The surface this nanobody covers, on a DUF7229 domain-containing protein from Mycobacteriaceae, is made of helices and an adjoining loop. Aromatic and aliphatic side chains lie there among serines and charged residues.

Target sequence: MSTNLITQITGLEPTYSVREAAVLLGRSYSWLDQRLRHGEFVQVDGTILQPLRSPGRYRYLTFRMVIDIAACCYRRRWYSFDQLNSVFHVLAVAAYRDAGDHGTPARDLLKQLSSRMAAIGCEDALSTAPPTVRK

Starting nanobody, numbered sequentially rather than by an antibody scheme: QVQLQESGGGLVQAGGSLRLSCTYSGQIFFILLSGWFRQAPGKERETVATIWGGGGTTQYADAVKGRFTISRDNAKDTVYLEMNSLKPEDTAVYYCASLSFLRGGPLSRNWGQGTQVTVSS

Backbone model:
């Protein structure tokens, strides 16, 4: 969901309706909608994440905001590690799919994703048992 | 299929240095996270150092801070572990690992086969 006004507010990064963001997060629309309306995504600095609004009444979330919601879900124990890992994969694919320039903007979105995962301290994505096979 | 290949392991005297390299074979679009892990006999595998693709943020185990440096050369798809002031307790099999997005493929987690590092007194 993109408009000229939404682009002017958010720049060139992808934006998502609340319904689209729920799919990315592996949740129902009502689950996400309720938590957004009730201010349940409290960020590390204590601020409450709130969706942006277009002049036409529609709420939307930037790619960065969707990452921040996923991070909150993990800190709140609403995601297991496996659920966070699945969402991470979905967001990486979305970064590649939704970028405007196939190479440069996709890399920028992936850098943002990586930076936010570093801030979560989620090194566990590599911590599964290594293969022990000698070849 | 993507394989990681470690190199640079071996036998070194205490106080010495080694540089481990981990090179990818395959079509990599973006490396989200790379790391070095080690497993000594009779111990669980532990994280040694990690480096994130976004800003190159690094993290180190307390036991290696100030002695080891992780770095990455994106042009060569290679991750390095520079190990200085080596101690006998650094003796282990060292593994590299990555979480990366392949060209045309899914996000993939890959491990190397491991390289032995032995530090003699």
């Amino acid at each position: 969901m993109s408009t000229n006004l939404i682009t002017q507010i958010t720049g060139l990064e992808p934006t998502y309706s609340v319904r689209e963001a729920a799919v990315l997060l592996g949740r129902s629309y009502s689950w996400l909608d309720q938590r957004l309306r009730h201010g349940e995504f409290v960020q590390v600095d204590g601020t409450i994440l709130q969706p942006l609004r277009s002049p036409g009444r529609y709420r939307y979330l930037t790619f960065r905001m969707v990452i921040d919601i996923a991070a909150c879900c993990y800190r709140r124990r609403w995601y297991s590690f496996d659920q966070l890992n699945s969402v991470f994969h979905v967001l990486a694919v979305a970064a590649y799919r939704d970028a405007g320039d196939h190479g440069t903007p996709a890399r920028d979105l992936l850098k943002q994703l990586s930076s936010r995962m570093a801030a979560i301290g989620c090194e566990d994505a590599l911590s599964t048992a290594p293969p022990t096979v000698r070849k | 299929q993507v394989q990681l290949q470690e190199s640079g392991g071996g036998l070194v005297q205490a106080g010495g240095s080694l540089r481990l390299s981990c090179t990818y074979s395959g079509q990599i679009f973006f490396i989200l996270l790379s790391g070095w892990f080690r497993q000594a006999p009779g111990k669980e595998r532990e994280t040694v150092a990690t480096i994130w693709g976004g800003g190159g943020t690094t993290q180190y185990a307390d036991a290696v801070k100030g002695r080891f440096t992780i770095s990455r050369d994106n042009a060569k798809d290679t991750v390095y572990l520079e190990m200085n002031s080596l101690k006998p307790e650094d003796t282990a099999v060292y593994y590299c690992a990555s979480l990366s997005f392949l060209r045309g493929g899914p996000l993939s987690r890959n491990w190397g086969q491991g390289t032995q590092v032995t530090v003699s007194s």

All structures and binding effects here are computed, not measured. Each mutant is built on the reference, the best design so far. Changed residues always belong to the binder.

The first mutant combines Phe30→Val in CDR1 with Gly54→Asp in CDR2. Phe30 rests against target Leu110 and Lys111, while Gly54 grazes target Lys111, Ser114 and Ser115. Versus the starting reference, the mutant is predicted to bind worse. No reliable pose emerges, but valine may be too short to replace the ring.

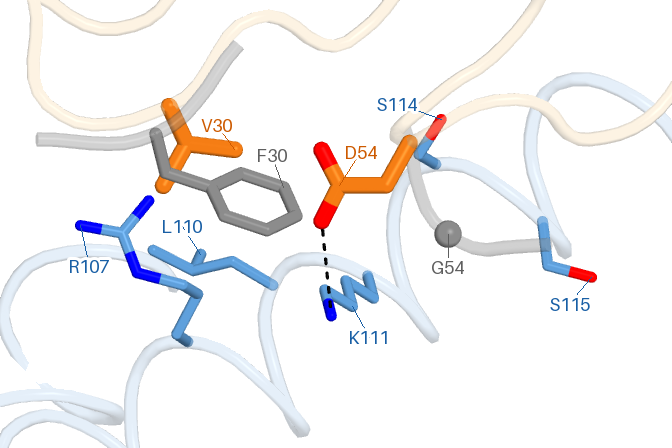
Phe30→Val and Gly54→Asp, old side chains gray and new ones orange, with target Leu110, Lys111, Ser114 and Ser115 in blue. In every panel, a dashed line is a polar contact in that particular model; some don't hold up in repeat predictions, and the text doesn't count them.

Next, Gly54→Asp joins Ser34→Ile in CDR1 and Pro106→Arg in CDR3. Ser34 skims target Leu126, and Pro106 has no lasting partner. These changes may render the binder more potent in predicted binding, and all are kept. Only Asp54 makes steady contact, against target Ser114 and Ser115. Those polar neighbors plausibly suit a carboxylate, though its contribution is not isolated.

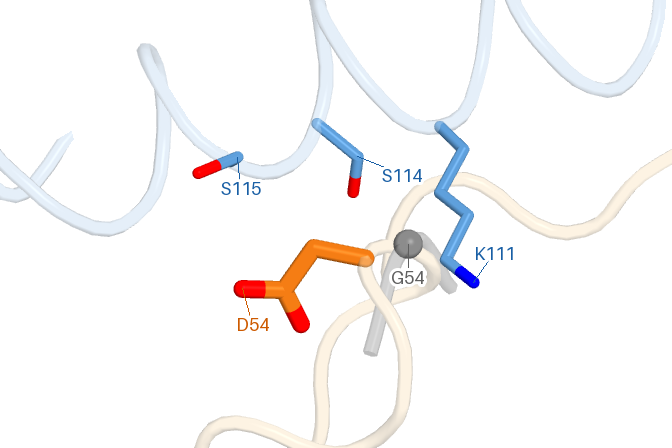
Gly54→Asp beside target Lys111, Ser114 and Ser115.

Consider Phe30→Pro, Gln59→Ala and Gly104→Val. Phe30 covers target Leu110 and Lys111, Gln59 in CDR2 hydrogen-bonds to the backbone of target Ala118, and the Gly104 backbone in CDR3 bonds to target Tyr96. Predicted affinity is sharply lowered. The complex cannot be modelled confidently, but proline removes both an aromatic ring and a backbone NH, and alanine cannot supply glutamine's bond.

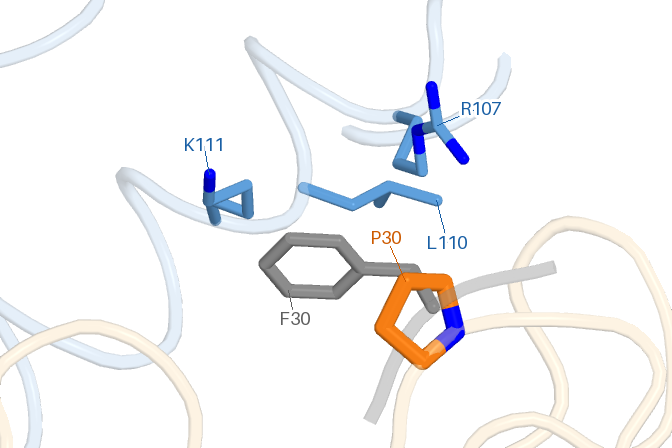
Phe30→Pro beside target Arg107, Leu110 and Lys111.

Phe30→Met replaces the same ring, alongside Ala97→Val at the base of CDR3, where alanine lightly touches target Leu126. The pair makes for a much worse predicted binder. Its placement is uncertain; flexible methionine may be a poor substitute for a flat ring, or valine may crowd its surroundings.

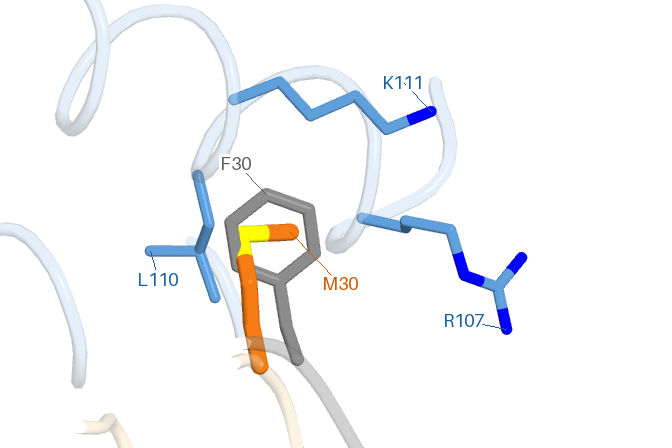
Phe30→Met beside target Arg107, Leu110 and Lys111.

Gly53→Lys comes with Phe101→Leu. In CDR2, the Gly53 backbone hydrogen-bonds to target Ser114; in CDR3, Phe101 lies against target Ala92, Val93, Tyr96 and Leu110. Versus the reference, this mutant is expected to bind far worse. Without a dependable pose, one can only infer that lysine lacks room or that leucine underfills the hydrophobic patch.

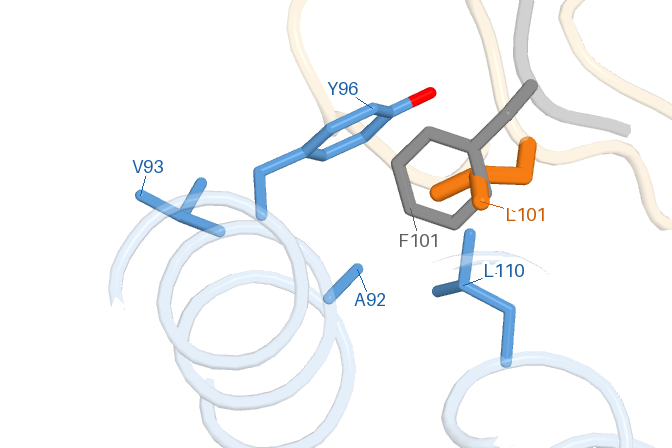
Phe101→Leu among target Ala92, Val93, Tyr96 and Leu110.

Phe30→Met returns with Trp52→Leu in CDR2, where the indole spans target Met117, Ala118, Cys122 and Glu123. The predictions suggest this renders the binder far less potent at binding. New contacts are unresolved, but giving up both aromatic groups probably sacrifices buried surface.

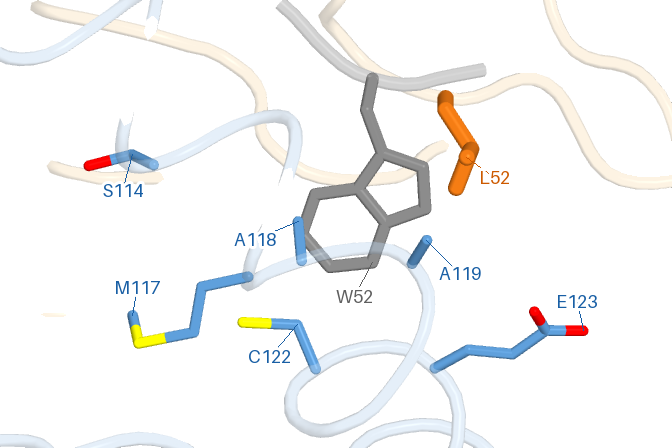
Trp52→Leu near target Met117, Ala118, Cys122 and Glu123.

Take Thr50→Arg, Gly104→Phe and Arg109→Leu. Thr50 in CDR2 brushes target Glu123, and Gly104 bonds to target Tyr96. Arg109 in CDR3 hydrogen-bonds to the backbone of target Ala125 and leans on target Leu126. Computed affinity is lowered, with no trustworthy pose. Leucine cannot make arginine's bond, though either bulky newcomer could also be responsible.

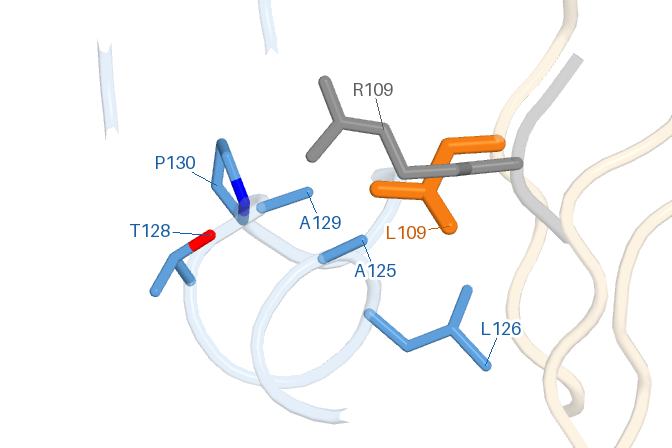
Arg109→Leu near target Ala125, Leu126 and Thr128.

Arg109→Lys alters that same loop-binding residue, together with Gly105→Tyr in CDR3, where glycine just reaches target Tyr96. This makes for a better predicted binder, which becomes the reference. Tyr105 meets target Ala92 and bonds through its backbone to target His89. Lys109 gives up the hydrogen bond but lies against target Phe81 and Leu126. Binder Leu99 and Leu107 also reach target Phe81, although binder Phe29 leaves target Tyr96 and binder Gln59 loses its bond. Broader hydrophobic burial may outweigh those losses.

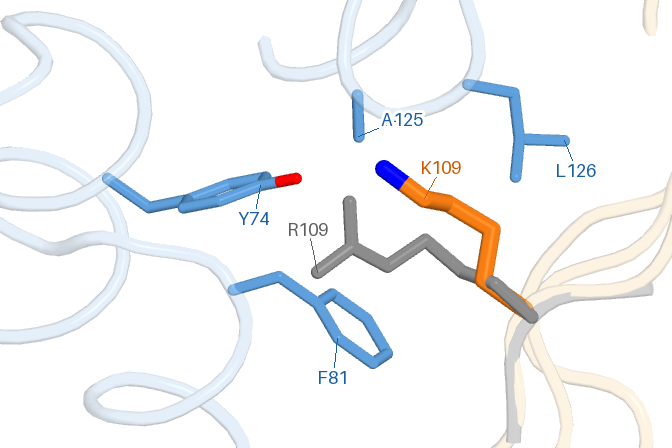
Arg109→Lys near target Phe81, Ala125 and Leu126, with the old binder laid onto the new pose.

Phe30→Pro now accompanies Arg106→Val and Lys109→Phe. Phe30 still covers target Leu110 and Lys111, Arg106 grazes target Asn85 and His89, and Lys109 contacts target Phe81 and Leu126. Versus the reference, the mutant is predicted to bind far worse. No convincing pose is found, but losing Phe30 is again a likely contributor.

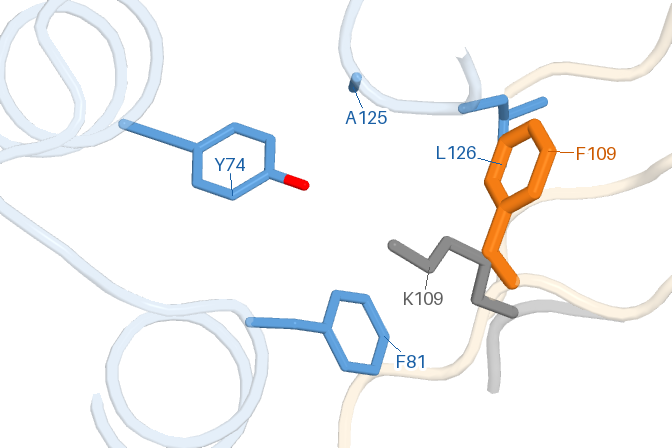
Lys109→Phe near target Phe81 and Leu126, with the mutant laid onto the earlier pose.

Gly53→Ser is combined with Ser100→Val and Gly104→Ser in CDR3. The glycine backbones bond to target Ser114 and, now, target His89, respectively; Ser100 has no stable contact. The changes may render the binder less potent in modelled binding. Ser53 keeps its bond, but Ser104 only skims target His89, and binder Asp54 loses its hold on target Ser114. A side chain at 53 may disturb the CDR2 turn.

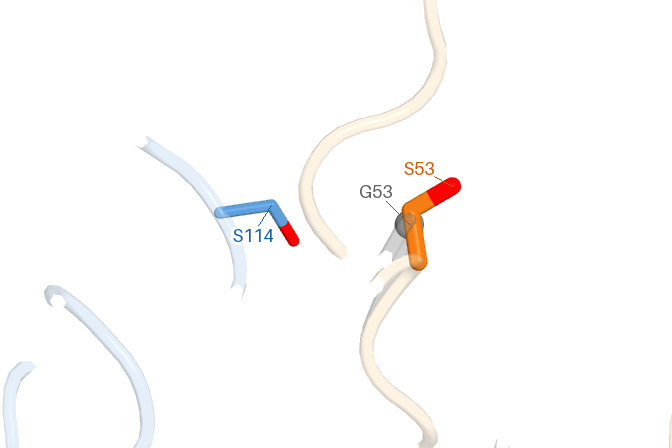
Gly53→Ser beside target Ser114.

Consider Gly53→Ser, again at target Ser114, with Ile31→Pro at a CDR1 position lacking a steady partner. Predicted affinity is lowered. Pro31 stays unengaged and Ser53 adds a hydrogen bond to target Ser114, while binder Lys109 trades packing on target Leu126 for a bond to target Ala125. An added bond need not pay for altered loop geometry.

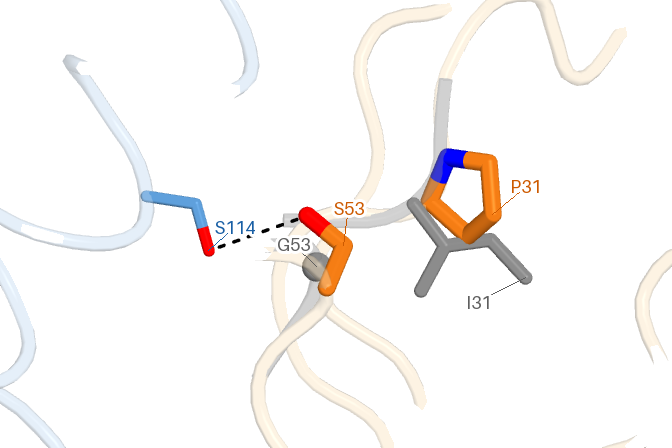
Gly53→Ser and Ile31→Pro around target Ser114.

Ala97→Gly is paired with Gly104→Phe. Ala97 sits at the edge of target Leu126, and Gly104 bonds to target His89. The pair makes for a better computed binder and is carried forward. Each new residue only brushes that same partner, so direct contacts do not explain the gain. Binder Phe30 newly reaches target Leu113 as binder Leu32 leaves it, suggesting a subtle reseating.

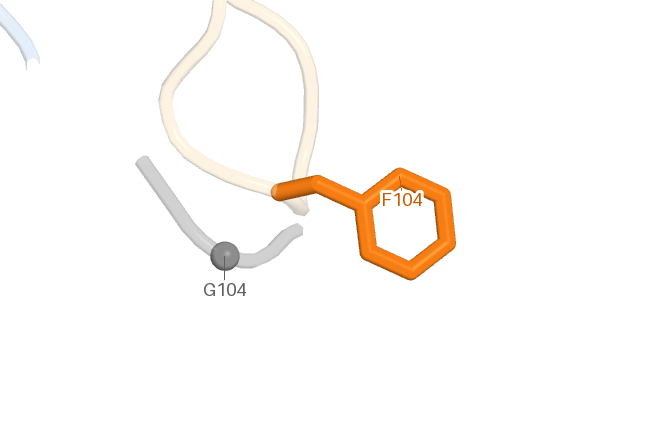
Gly104→Phe, with no target residue close enough to draw.

Gly97→Ala, Leu102→Gly and Phe104→Ser all fall in CDR3. Gly97 and Phe104 graze target Leu126 and His89, respectively, while Leu102 has no regular contact. Versus the reference, the mutant is expected to bind worse. The changed positions remain peripheral, but binder Leu107 leaves target Phe81 and Leu84, and binder Phe30 leaves target Leu113. The effect probably travels through loop shape.

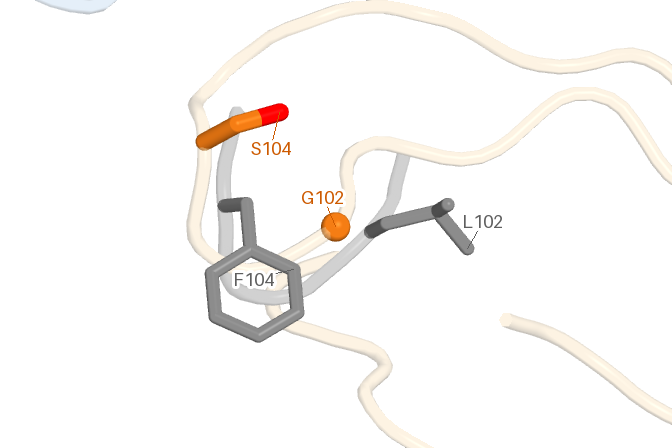
Phe104→Ser and Leu102→Gly, with no target residue close enough to draw.

Gly53→Ser, Ser100→Val and Phe104→Ser replace, in turn, the glycine bonded to target Ser114, an unengaged serine and the ring near target His89. They may render the binder far less potent in predicted binding. Their own contacts persist, but binder Trp52 loses target Cys122 and binder Phe30 loses target Leu113. Gains elsewhere apparently fail to compensate.

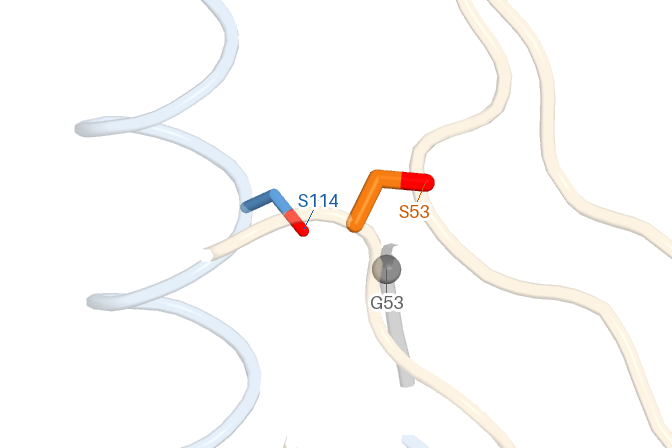
Gly53→Ser with target Ser114.

Take Ile31→Pro and Gly53→Ser on the present reference, where Ile31 skims target Ser114 and Gly53 bonds to it. Modelled affinity is greatly lowered. Ser53 again adds a bond, but Pro31 loses touch, binder Phe30 leaves target Leu113 and binder Leu107 leaves target Phe81. Hydrophobic fit seems to matter more than the extra bond.

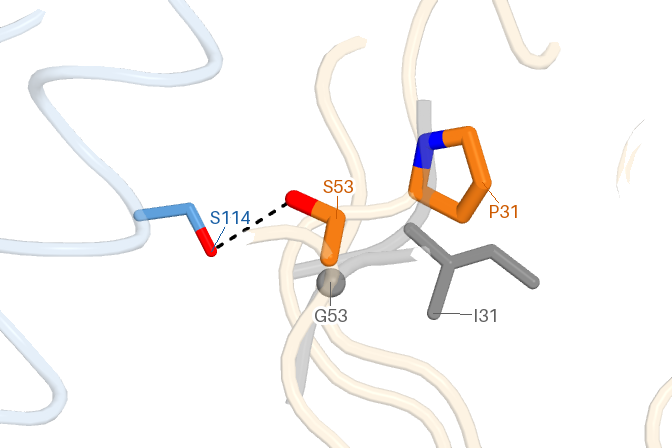
Gly53→Ser and Ile31→Pro near target Ser114.

Gly53→Ser and Phe104→Ser, facing target Ser114 and His89 respectively, now appear with Ser100 intact. They make for a much worse predicted binder, so Val100 is not needed for a large loss. Ser53 gains its extra bond and Ser104 stays marginal, leaving the drop unexplained by contacts. Glycine may permit a backbone shape that serine resists.

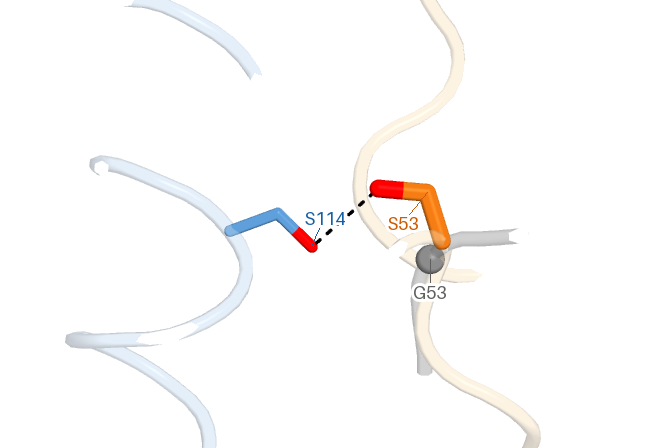
Gly53→Ser next to target Ser114.

Ile31→Pro and Gly97→Ala alter residues that lightly touch target Ser114 and Leu126, respectively. Versus the reference, this mutant is computed to bind worse. Pro31 disengages, Ala97 presses on target Leu126, and binder Phe30 again loses target Leu113. Closer contact in one place may cost a better fit elsewhere.

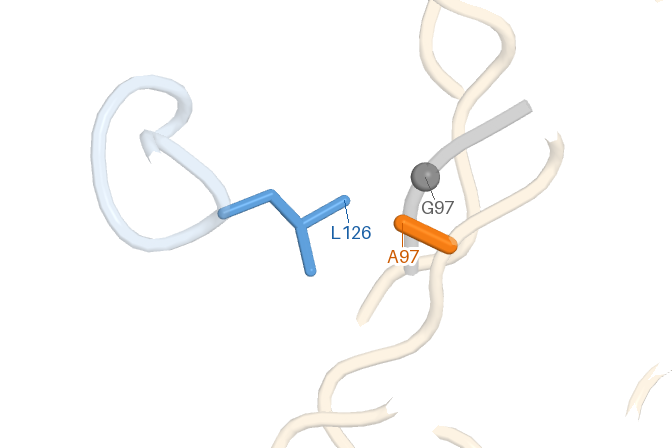
Gly97→Ala beside target Leu126.

Gly53→Ser and Gly97→Ala add side chains to the glycines facing target Ser114 and Leu126. Together they may render the binder far less potent in predicted binding. No reliable pose is available; both sites may simply favor minimal bulk.

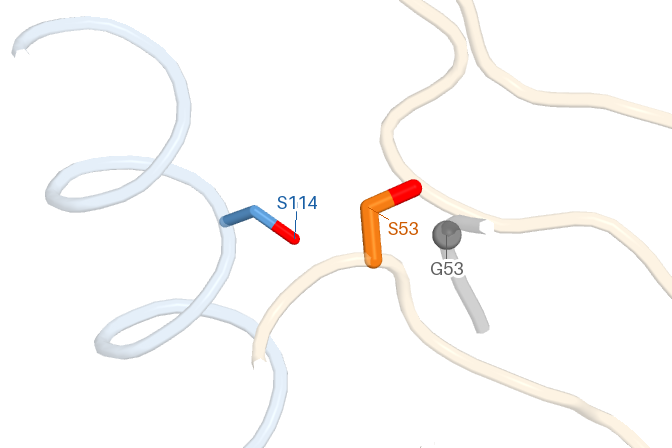
Gly53→Ser alongside target Ser114.

The best design overall carries Ser34→Ile, Gly54→Asp, Ala97→Gly, Gly104→Phe, Gly105→Tyr, Pro106→Arg and Arg109→Lys. It is predicted to bind far better than the start, with moderate confidence in the modelled interface.

Final sequence: QVQLQESGGGLVQAGGSLRLSCTYSGQIFFILLIGWFRQAPGKERETVATIWGDGGTTQYADAVKGRFTISRDNAKDTVYLEMNSLKPEDTAVYYCGSLSFLRFYRLSKNWGQGTQVTVSS

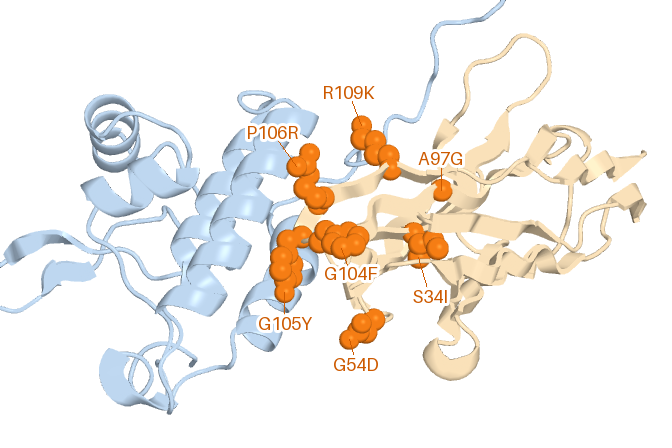
The whole final complex, target pale blue and binder pale orange, with side chains that differ from the start as orange spheres.

Against this target, the predictions favor broad hydrophobic coverage anchored by aromatic rings. Binder Phe30 covers target Leu110, Lys111 and Leu113; binder Trp52 covers target Met117, Ala118 and Cys122; and binder Phe101 covers target Phe88, Ala92 and Leu113. Tyrosine at 105 and lysine at 109 are favored as a pair, with binder Leu99 and Leu107 joining the lysine around target Phe81, and binder Leu33 and Phe37 resting on target Leu126. Backbone hydrogen bonds from binder positions 32, 53, 105 and 107 supply the polar fit.

The predictions also favor glycine at 53, and Gly97 together with Phe104, perhaps for loop shape. They disfavor mutants that replace the aromatic anchors, put proline at 30 or 31, or add a side chain at 53, even one that gains a hydrogen bond. Because every mutant combines changes, these preferences are patterns across combinations rather than isolated effects.